Client: Which surface does this nanobody cover on its target, a bacterial HTH hxlR-type domain-containing protein?

Consultant: It lies across two strands, the loops nearby and the start of a helix. The structures, like every change in binding, come from a computer model assessing predicted interfaces, and none is measured.

Client: Here is the target: MPGRPVRGSDTGRPLMAALDLFGRRWVLRIVWELRDGPVGFRALQQRCDNMSSSVLRQRLTELLEARIVTQQPDTTYTLSELGHEAHQALRPLADWSEKWSQP

And the starting nanobody: QVQLVESGGGLVQAGDSLRLSCAASGRTSSLIYMGWFRQAPGKERERVASILTRSGRTDYADSVKGRFTISRDNAKRTLYLQMNTLKPEDTAVYYCAATDDDQEHYWGQGTQVTVSS

Structure prediction before any mutation:
């Protein structure tokens, strides 16, 4: 969450908090896989290369607490309004990284 | 605490239009998500359409895109589903549902929609 001490900042700057969250394994992949609407736990697991259930549950808890993900009444997961904004904010970085990875 | 009550269901002919309403009461300002779900006999409940309450961002199941429109009134107490070009496959009990900012979920009682050929 913004406002807490994070790596590289004693003041807990929001950007560093975001980088800490989105740098965790599978977090960006989960956000990507939820971009087009609600996905159930098992389907999301399958889309994320069959990651372990315990890791997926932990990441979803973190994303729920950060208000990036919301669980729907049918128990599926979707991006929150903040989650959709974060996805769009990360798109230019993703595009640049594709360019960077070319020989 | 939120209560949801659907209305507007009925029997219609294929090709007709129908508008469902969902009246919300209680702490409706805490809702972050609202949506319509449906369940046909012998089938699993499926999402039809949803709306994020602050941005108005909508999402639709592929089977209803272009035919159904989800919306909320100006006071944001009533959720609507405008169903155009109805097909027999749309026959189901339609449910209103919502999620609040504490991740609590709320469901209405359902309203029957029957589309005859």
């Amino acid at each position: 969450m913004p406002g807490r001490p994070v790596r590289g900042s004693d003041t807990g700057r929001p950007l560093m908090a975001a980088l800490d969250l989105f740098g965790r394994r599978w977090v960006l992949r989960i956000v990507w896989e939820l971009r087009d609407g609600p996905v159930g736990f098992r389907a999301l697991q399958q889309r994320c290369d069959n990651m372990s259930s315990s890791v997926l549950r932990q990441r979803l808890t973190e994303l729920l607490e950060a208000r990036i993900v919301t669980q729907q009444p049918d128990t599926t997961y979707t991006l929150s309004e903040l989650g959709h904004e974060a996805h769009q904010a990360l798109r230019p970085l993703a595009d640049w990284s594709e360019k960077w990875s070319q020989p | 605490q939120v209560q949801l009550v659907e209305s507007g269901g009925g029997l219609v002919q294929a090709g007709d239009s129908l508008r469902l309403s969902c009246a919300a009461s209680g702490r409706t300002s805490s809702l972050i998500y609202m949506g319509w779900f449906r369940q046909a006999p012998g089938k699993e409940r499926e999402r039809v359409a949803s709306i994020l309450t602050r941005s108005g961002r909508t999402d639709y199941a592929d089977s209803v895109k272009g035919r159904f429109t989800i919306s909320r009134d100006n006071a944001k107490r009533t959720l609507y589903l405008q169903m155009n070009t109805l097909k027999p496959e749309d026959t189901a009990v339609y449910y209103c549902a919502a999620t609040d900012d504490d991740q609590e979920h709320y469901w209405g009682q359902g309203t029957q929609v029957t589309v005859s050929s």

With each chain numbered sequentially, what touches what?

Consultant: The binder's Y33, A97, H105 and W107 gather around target P73, with Y33 and H105 also reaching Q72. Framework residues F37 and R47 meet target D74 and P38, respectively. In CDR2, L52, R54 and S55 engage target E81, while R57 hydrogen-bonds to target H84.

Client: The first candidate has Y33N in CDR1 and S55Q in CDR2. What happens?

Consultant: Predicted binding is essentially unchanged. Y33 rests against target Q72 and P73, which the smaller N33 only grazes. Q55 keeps the backbone hydrogen bond to target E81 and adds a bond to E85. Gains and losses may cancel, and the starting design stays.

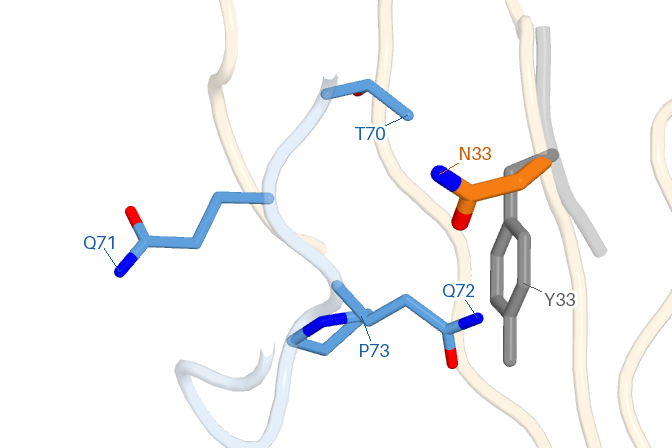
Y33N beside target T70, Q71, Q72 and P73, with the old side chain gray, the new one orange and target residues blue. Only one of the repeated predictions is pictured each time, with dashes for its possible hydrogen bonds; only those that persist from model to model count as bonds in the text.

Client: What about D59W in CDR2?

Consultant: This replacement is predicted to boost binding. D59 hardly reaches the target's D36–P38 loop, whereas tryptophan lies against P38, and binder R47 gains a salt bridge to target D74. An aromatic ring suits a proline surface, and removing a negative charge near D36 may also help. This becomes the best design so far.

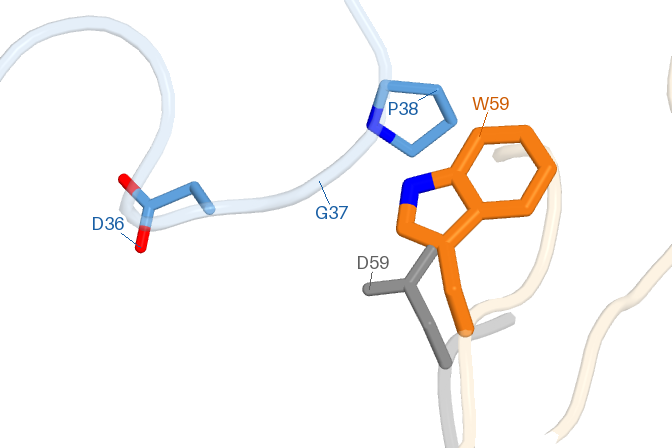
D59W and target D36, G37 and P38.

Client: And R54G, also in CDR2?

Consultant: Predicted affinity holds steady. Glycine gives up arginine's packing against target E81 but preserves the backbone hydrogen bond, suggesting that the main chain does the useful work. The replacement is not kept.

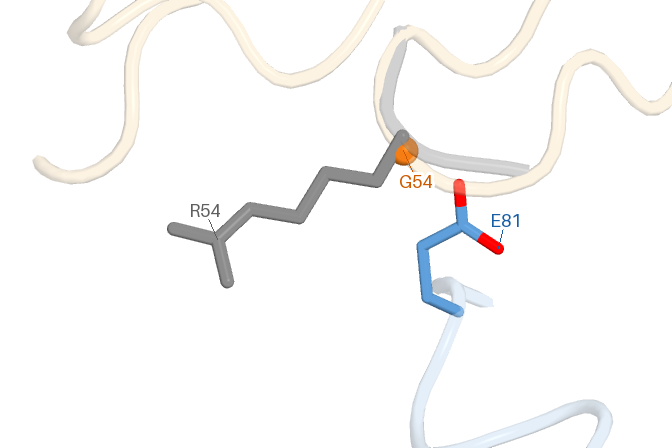
R54G next to target E81.

Client: How does Y33L fare together with D102N in CDR3?

Consultant: The modelled interface improves. Leucine loses the hydrogen bond to target Q72 that tyrosine makes in the best design so far, along with the P73 contact. It still leans on Q72, now joined by binder F37, so a compact nonpolar side chain may fit well here. Position 102 has no lasting target contact either way, though removing its charge could matter. Neither replacement can take sole credit, and both carry forward.

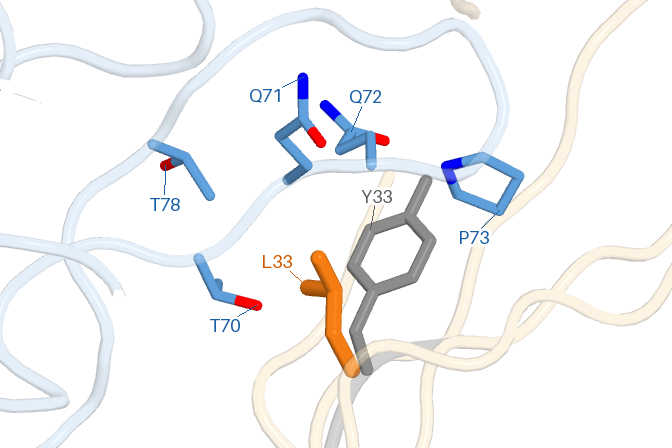
Y33L among target T70, Q71, Q72, P73 and T78.

Client: What comes of T53S in CDR2 with Q103D in CDR3?

Consultant: That candidate is predicted to bind worse and is dropped. Position 53 only brushes target E81 before and after. Q103 lies against target T70 and hydrogen-bonds to both T70 and the Q71 backbone, while aspartate retains just the T70 bond. Its shorter reach and inability to donate a side-chain hydrogen bond are plausible causes, though T53S may contribute.

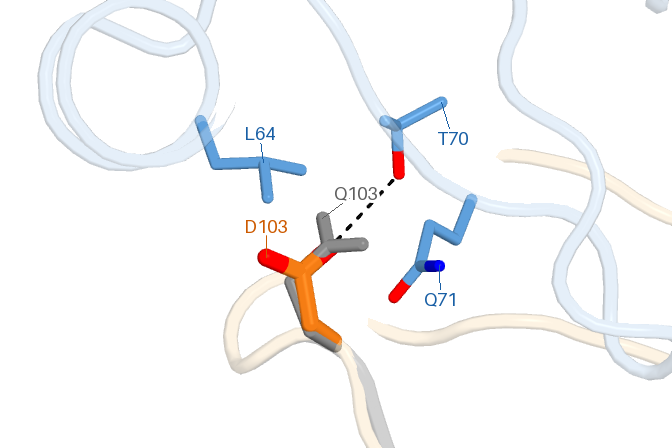
Q103D with target L64, T70 and Q71.

Client: Suppose W59D restores the original aspartate?

Consultant: Predicted affinity decreases. In the best design so far, W59 covers target G37 and P38 and hydrogen-bonds to the D36 backbone. Aspartate keeps only the P38 contact. Binder R47 also loses its salt bridge to target D74, and F37 its contact with Q72, so tryptophan appears to support its neighbors too. W59 stays.

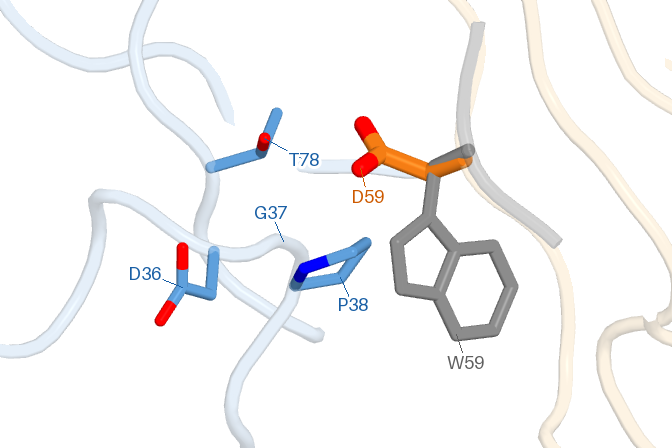
W59D near target D36, G37, P38 and T78.

Client: What do L52N and R54N do together in CDR2?

Consultant: The modelled interface deteriorates sharply. L52 and R54 both press against target E81, but N52 scarcely meets it and N54 has no stable contact. The backbone hydrogen bonds from binder positions 54 and 55 disappear, and a new salt bridge from binder R57 to E81 does not compensate. Since glycine is tolerated at 54, losing leucine or altering the loop's shape seems likelier to blame than losing arginine. Neither replacement is kept.

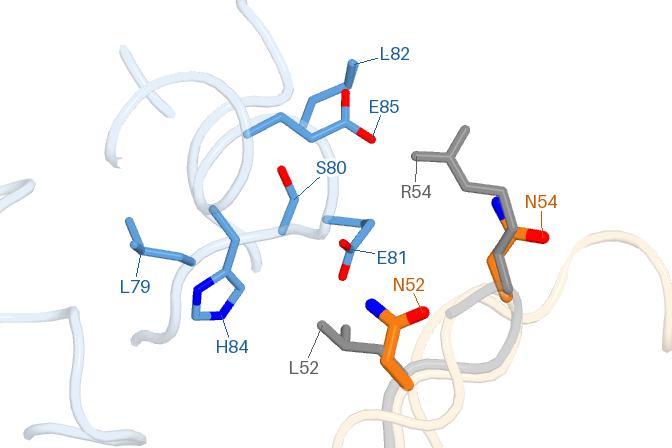
L52N and R54N with the target stretch from L79 to E85, including E81 and H84.

Client: Does R54G behave differently now that L33 and N102 are present?

Consultant: No, predicted binding is again about the same. The packing against target E81 goes and the backbone hydrogen bond survives. Arginine remains in the design, although its side chain looks dispensable.

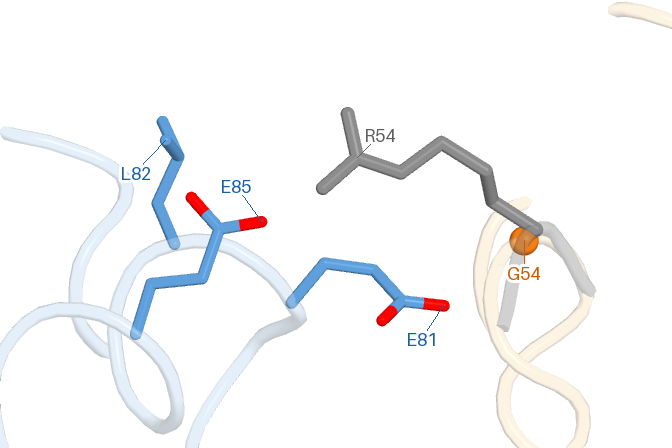
R54G alongside target E81, L82 and E85.

Client: How about T99P in CDR3?

Consultant: It is predicted to diminish binding greatly. T99 hydrogen-bonds to the backbone of target Q71. Proline trades that for contact with target P73, which binder F37 stops touching. With neither a hydroxyl nor a backbone NH, proline cannot donate a hydrogen bond, and its rigid ring may distort CDR3. Threonine is retained.

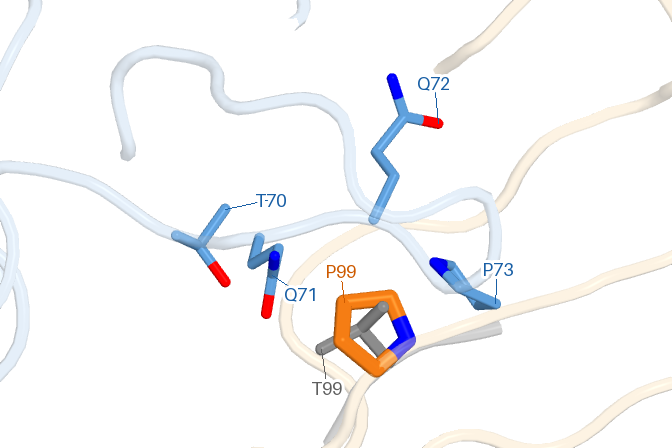
T99P and target T70, Q71, Q72 and P73.

Client: And the larger side chain of L52W?

Consultant: Predicted binding is reduced. Leucine rests against target E81, while tryptophan spreads across T78, S80, E81 and H84 and hydrogen-bonds to the L79 backbone. Those added contacts do not explain the decline. Accommodating the bulky ring may carry a cost, and L52 stays.

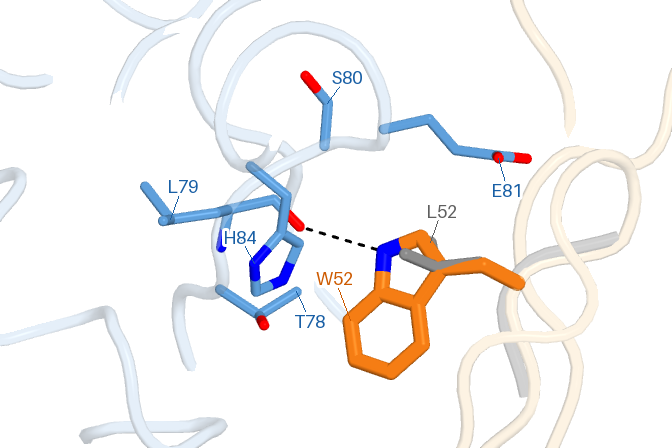
L52W among target T78, L79, S80, E81 and H84.

Client: What does L33N do by itself?

Consultant: The candidate is predicted to bind worse, so leucine remains. Asparagine makes only glancing contact with target Q72, where leucine sits snugly. Binder F37 also leaves Q72, and T99 and Q103 lose hydrogen bonds to target Q71 and T70, respectively. Leucine may help seat this whole region. The earlier, neutral asparagine candidate is a different comparison, since it replaces tyrosine and includes S55Q.

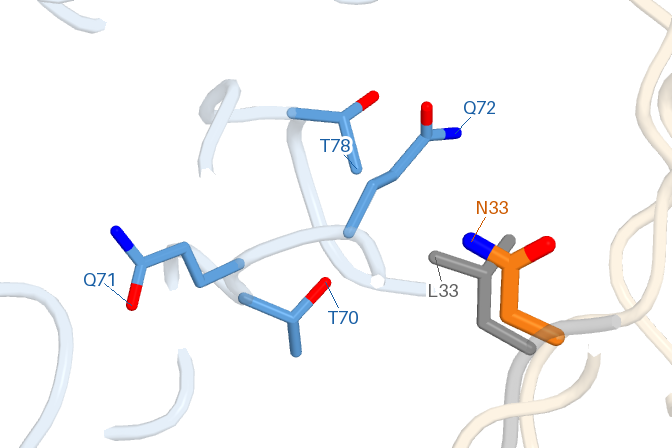
L33N beside target T70, Q71, Q72 and T78.

Client: What if W59D comes with H105Y in CDR3?

Consultant: Predicted affinity falls, and the pair is set aside. Tyrosine keeps histidine's contacts with target Q71 and P73, adding Q72 and a hydrogen bond to the Q71 backbone. However, D59 again lets go of target D36 and G37, and the salt bridge from binder R47 to target D74 vanishes. W59D is unfavorable alone, so this shows only that H105Y does not rescue it.

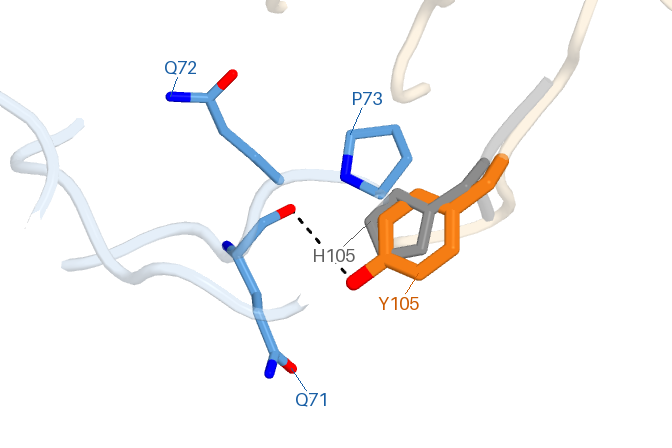
H105Y with target Q71, Q72 and P73.

Client: What is the result of S55G in CDR2 plus A98P in CDR3?

Consultant: Predicted binding is much reduced, and neither is adopted. Beforehand, S55 hydrogen-bonds to target E81 through both backbone and side chain, while A98 just skims target P73. The candidate cannot be placed reliably, so its contacts are unknown. Glycine removes a hydroxyl and loosens a loop, and proline constrains the backbone. Either could be responsible.

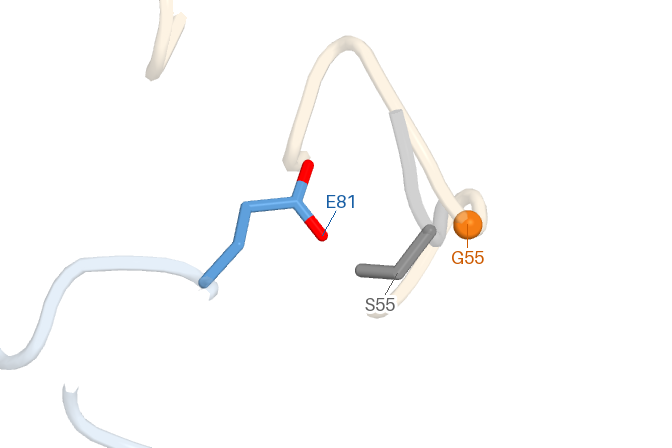
S55G near target E81, with the variant laid onto the earlier design's pose.

Client: And S50N in CDR2?

Consultant: Predicted affinity increases. Serine is at the edge of contact with target Q72, whereas asparagine hydrogen-bonds to it. The longer side chain probably spans the gap more easily, and two amides can pair as donor and acceptor. N50 joins the best design so far.

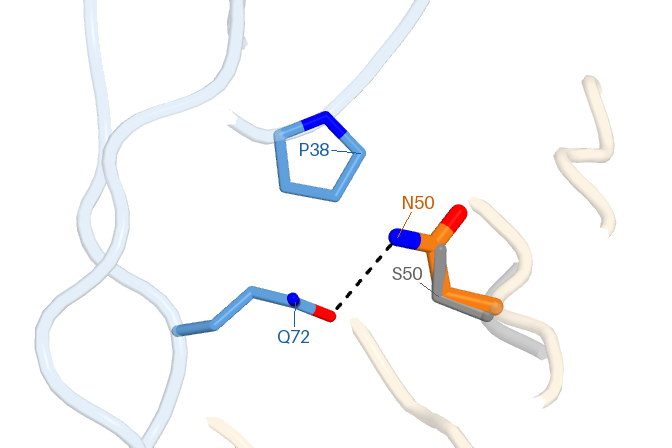
S50N with target P38 and Q72.

Client: Does I32T in CDR1 matter?

Consultant: The modelled interface is about as good as before. Isoleucine has only a faint contact with target T70, and threonine has no persistent one, so there seems little to lose. The replacement is not carried forward.

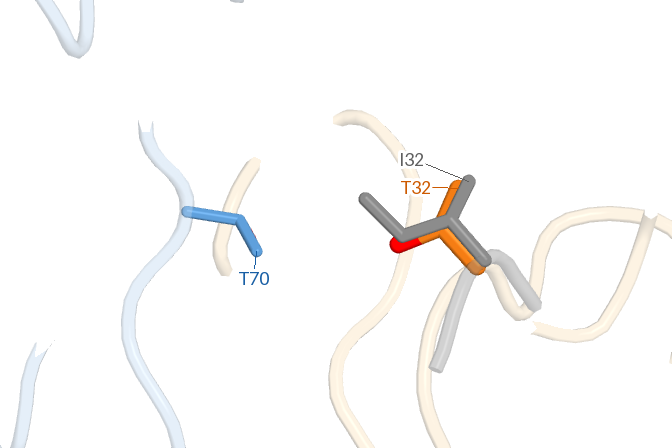
I32T near target T70.

Client: What about Y106A in CDR3?

Consultant: Predicted binding is practically unchanged. Both side chains lie at the fringe of target P73, and although binder H105 loses contact with target Q71, no cost is apparent. The ring seems to contribute little to the interface, but Y106 stays.

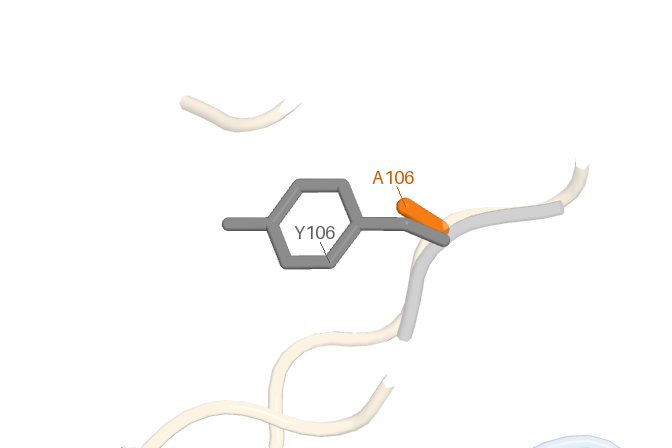
Y106A, with no target residue close enough to be drawn.

Client: How does L33A do when paired with T99D?

Consultant: Together they are predicted to diminish binding severely. The replacements affect L33's packing against target Q72 and T99's hydrogen bond to the Q71 backbone, but no trustworthy arrangement emerges to show new contacts. Alanine may leave a gap, and aspartate may bring charge to an unsuitable spot. Their effects cannot be separated, and both are dropped.

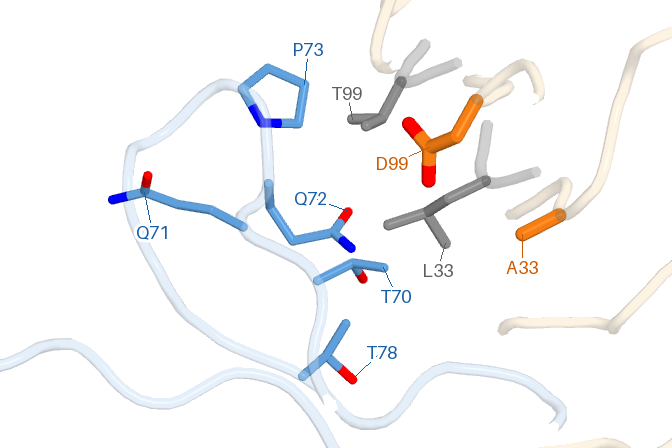
T99D and L33A with target T70, Q71, Q72, P73 and T78.

Client: Which design comes out best overall?

Consultant: The one carrying Y33L, S50N, D59W and D102N. It is predicted to bind far better than the start, with a confidently modelled interface.

Its sequence is: QVQLVESGGGLVQAGDSLRLSCAASGRTSSLILMGWFRQAPGKERERVANILTRSGRTWYADSVKGRFTISRDNAKRTLYLQMNTLKPEDTAVYYCAATDDNQEHYWGQGTQVTVSS

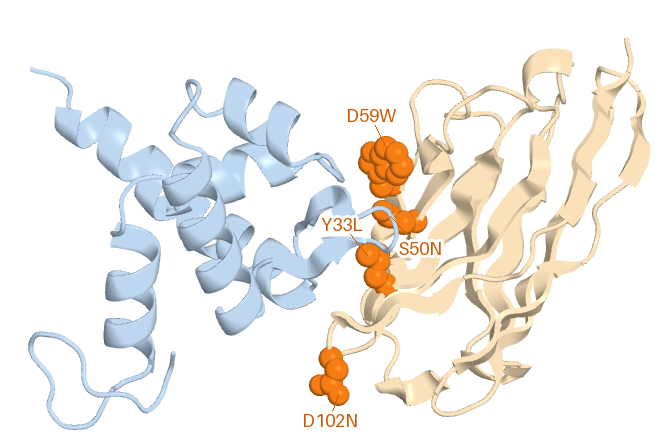
The whole final complex, with the target pale blue, the binder pale orange and side chains that differ from the start as orange spheres.

Client: So what does this target want from a binder?

Consultant: Along the target's T70–P73 stretch, the predictions favor nonpolar packing combined with well-placed hydrogen bonds. That means leucine at binder position 33 and asparagine at 50 for Q72, threonine at 99 for the Q71 backbone, and probably glutamine at 103 for T70 and Q71. Binder A97, H105 and W107 surround target P73, though none is varied alone.

At the target's D36–P38 loop, they favor tryptophan at binder position 59, accompanied by a salt bridge from binder R47 to target D74. At target E81, they favor leucine at binder position 52 and a CDR2 shape that preserves the backbone hydrogen bonds from 54 and 55. Binder positions 32, 54 and 106 each tolerate the smaller residue tried.

The predictions argue against aspartate at 59, asparagine in place of L33, tryptophan at 52 and proline at 99. The pairs L52N with R54N, S55G with A98P, and L33A with T99D are especially unfavorable, and T53S with Q103D is also best avoided. Extra contacts alone do not ensure better predicted binding, so the favored design fills gaps while preserving the hydrogen bonds along the target's strand and at E81.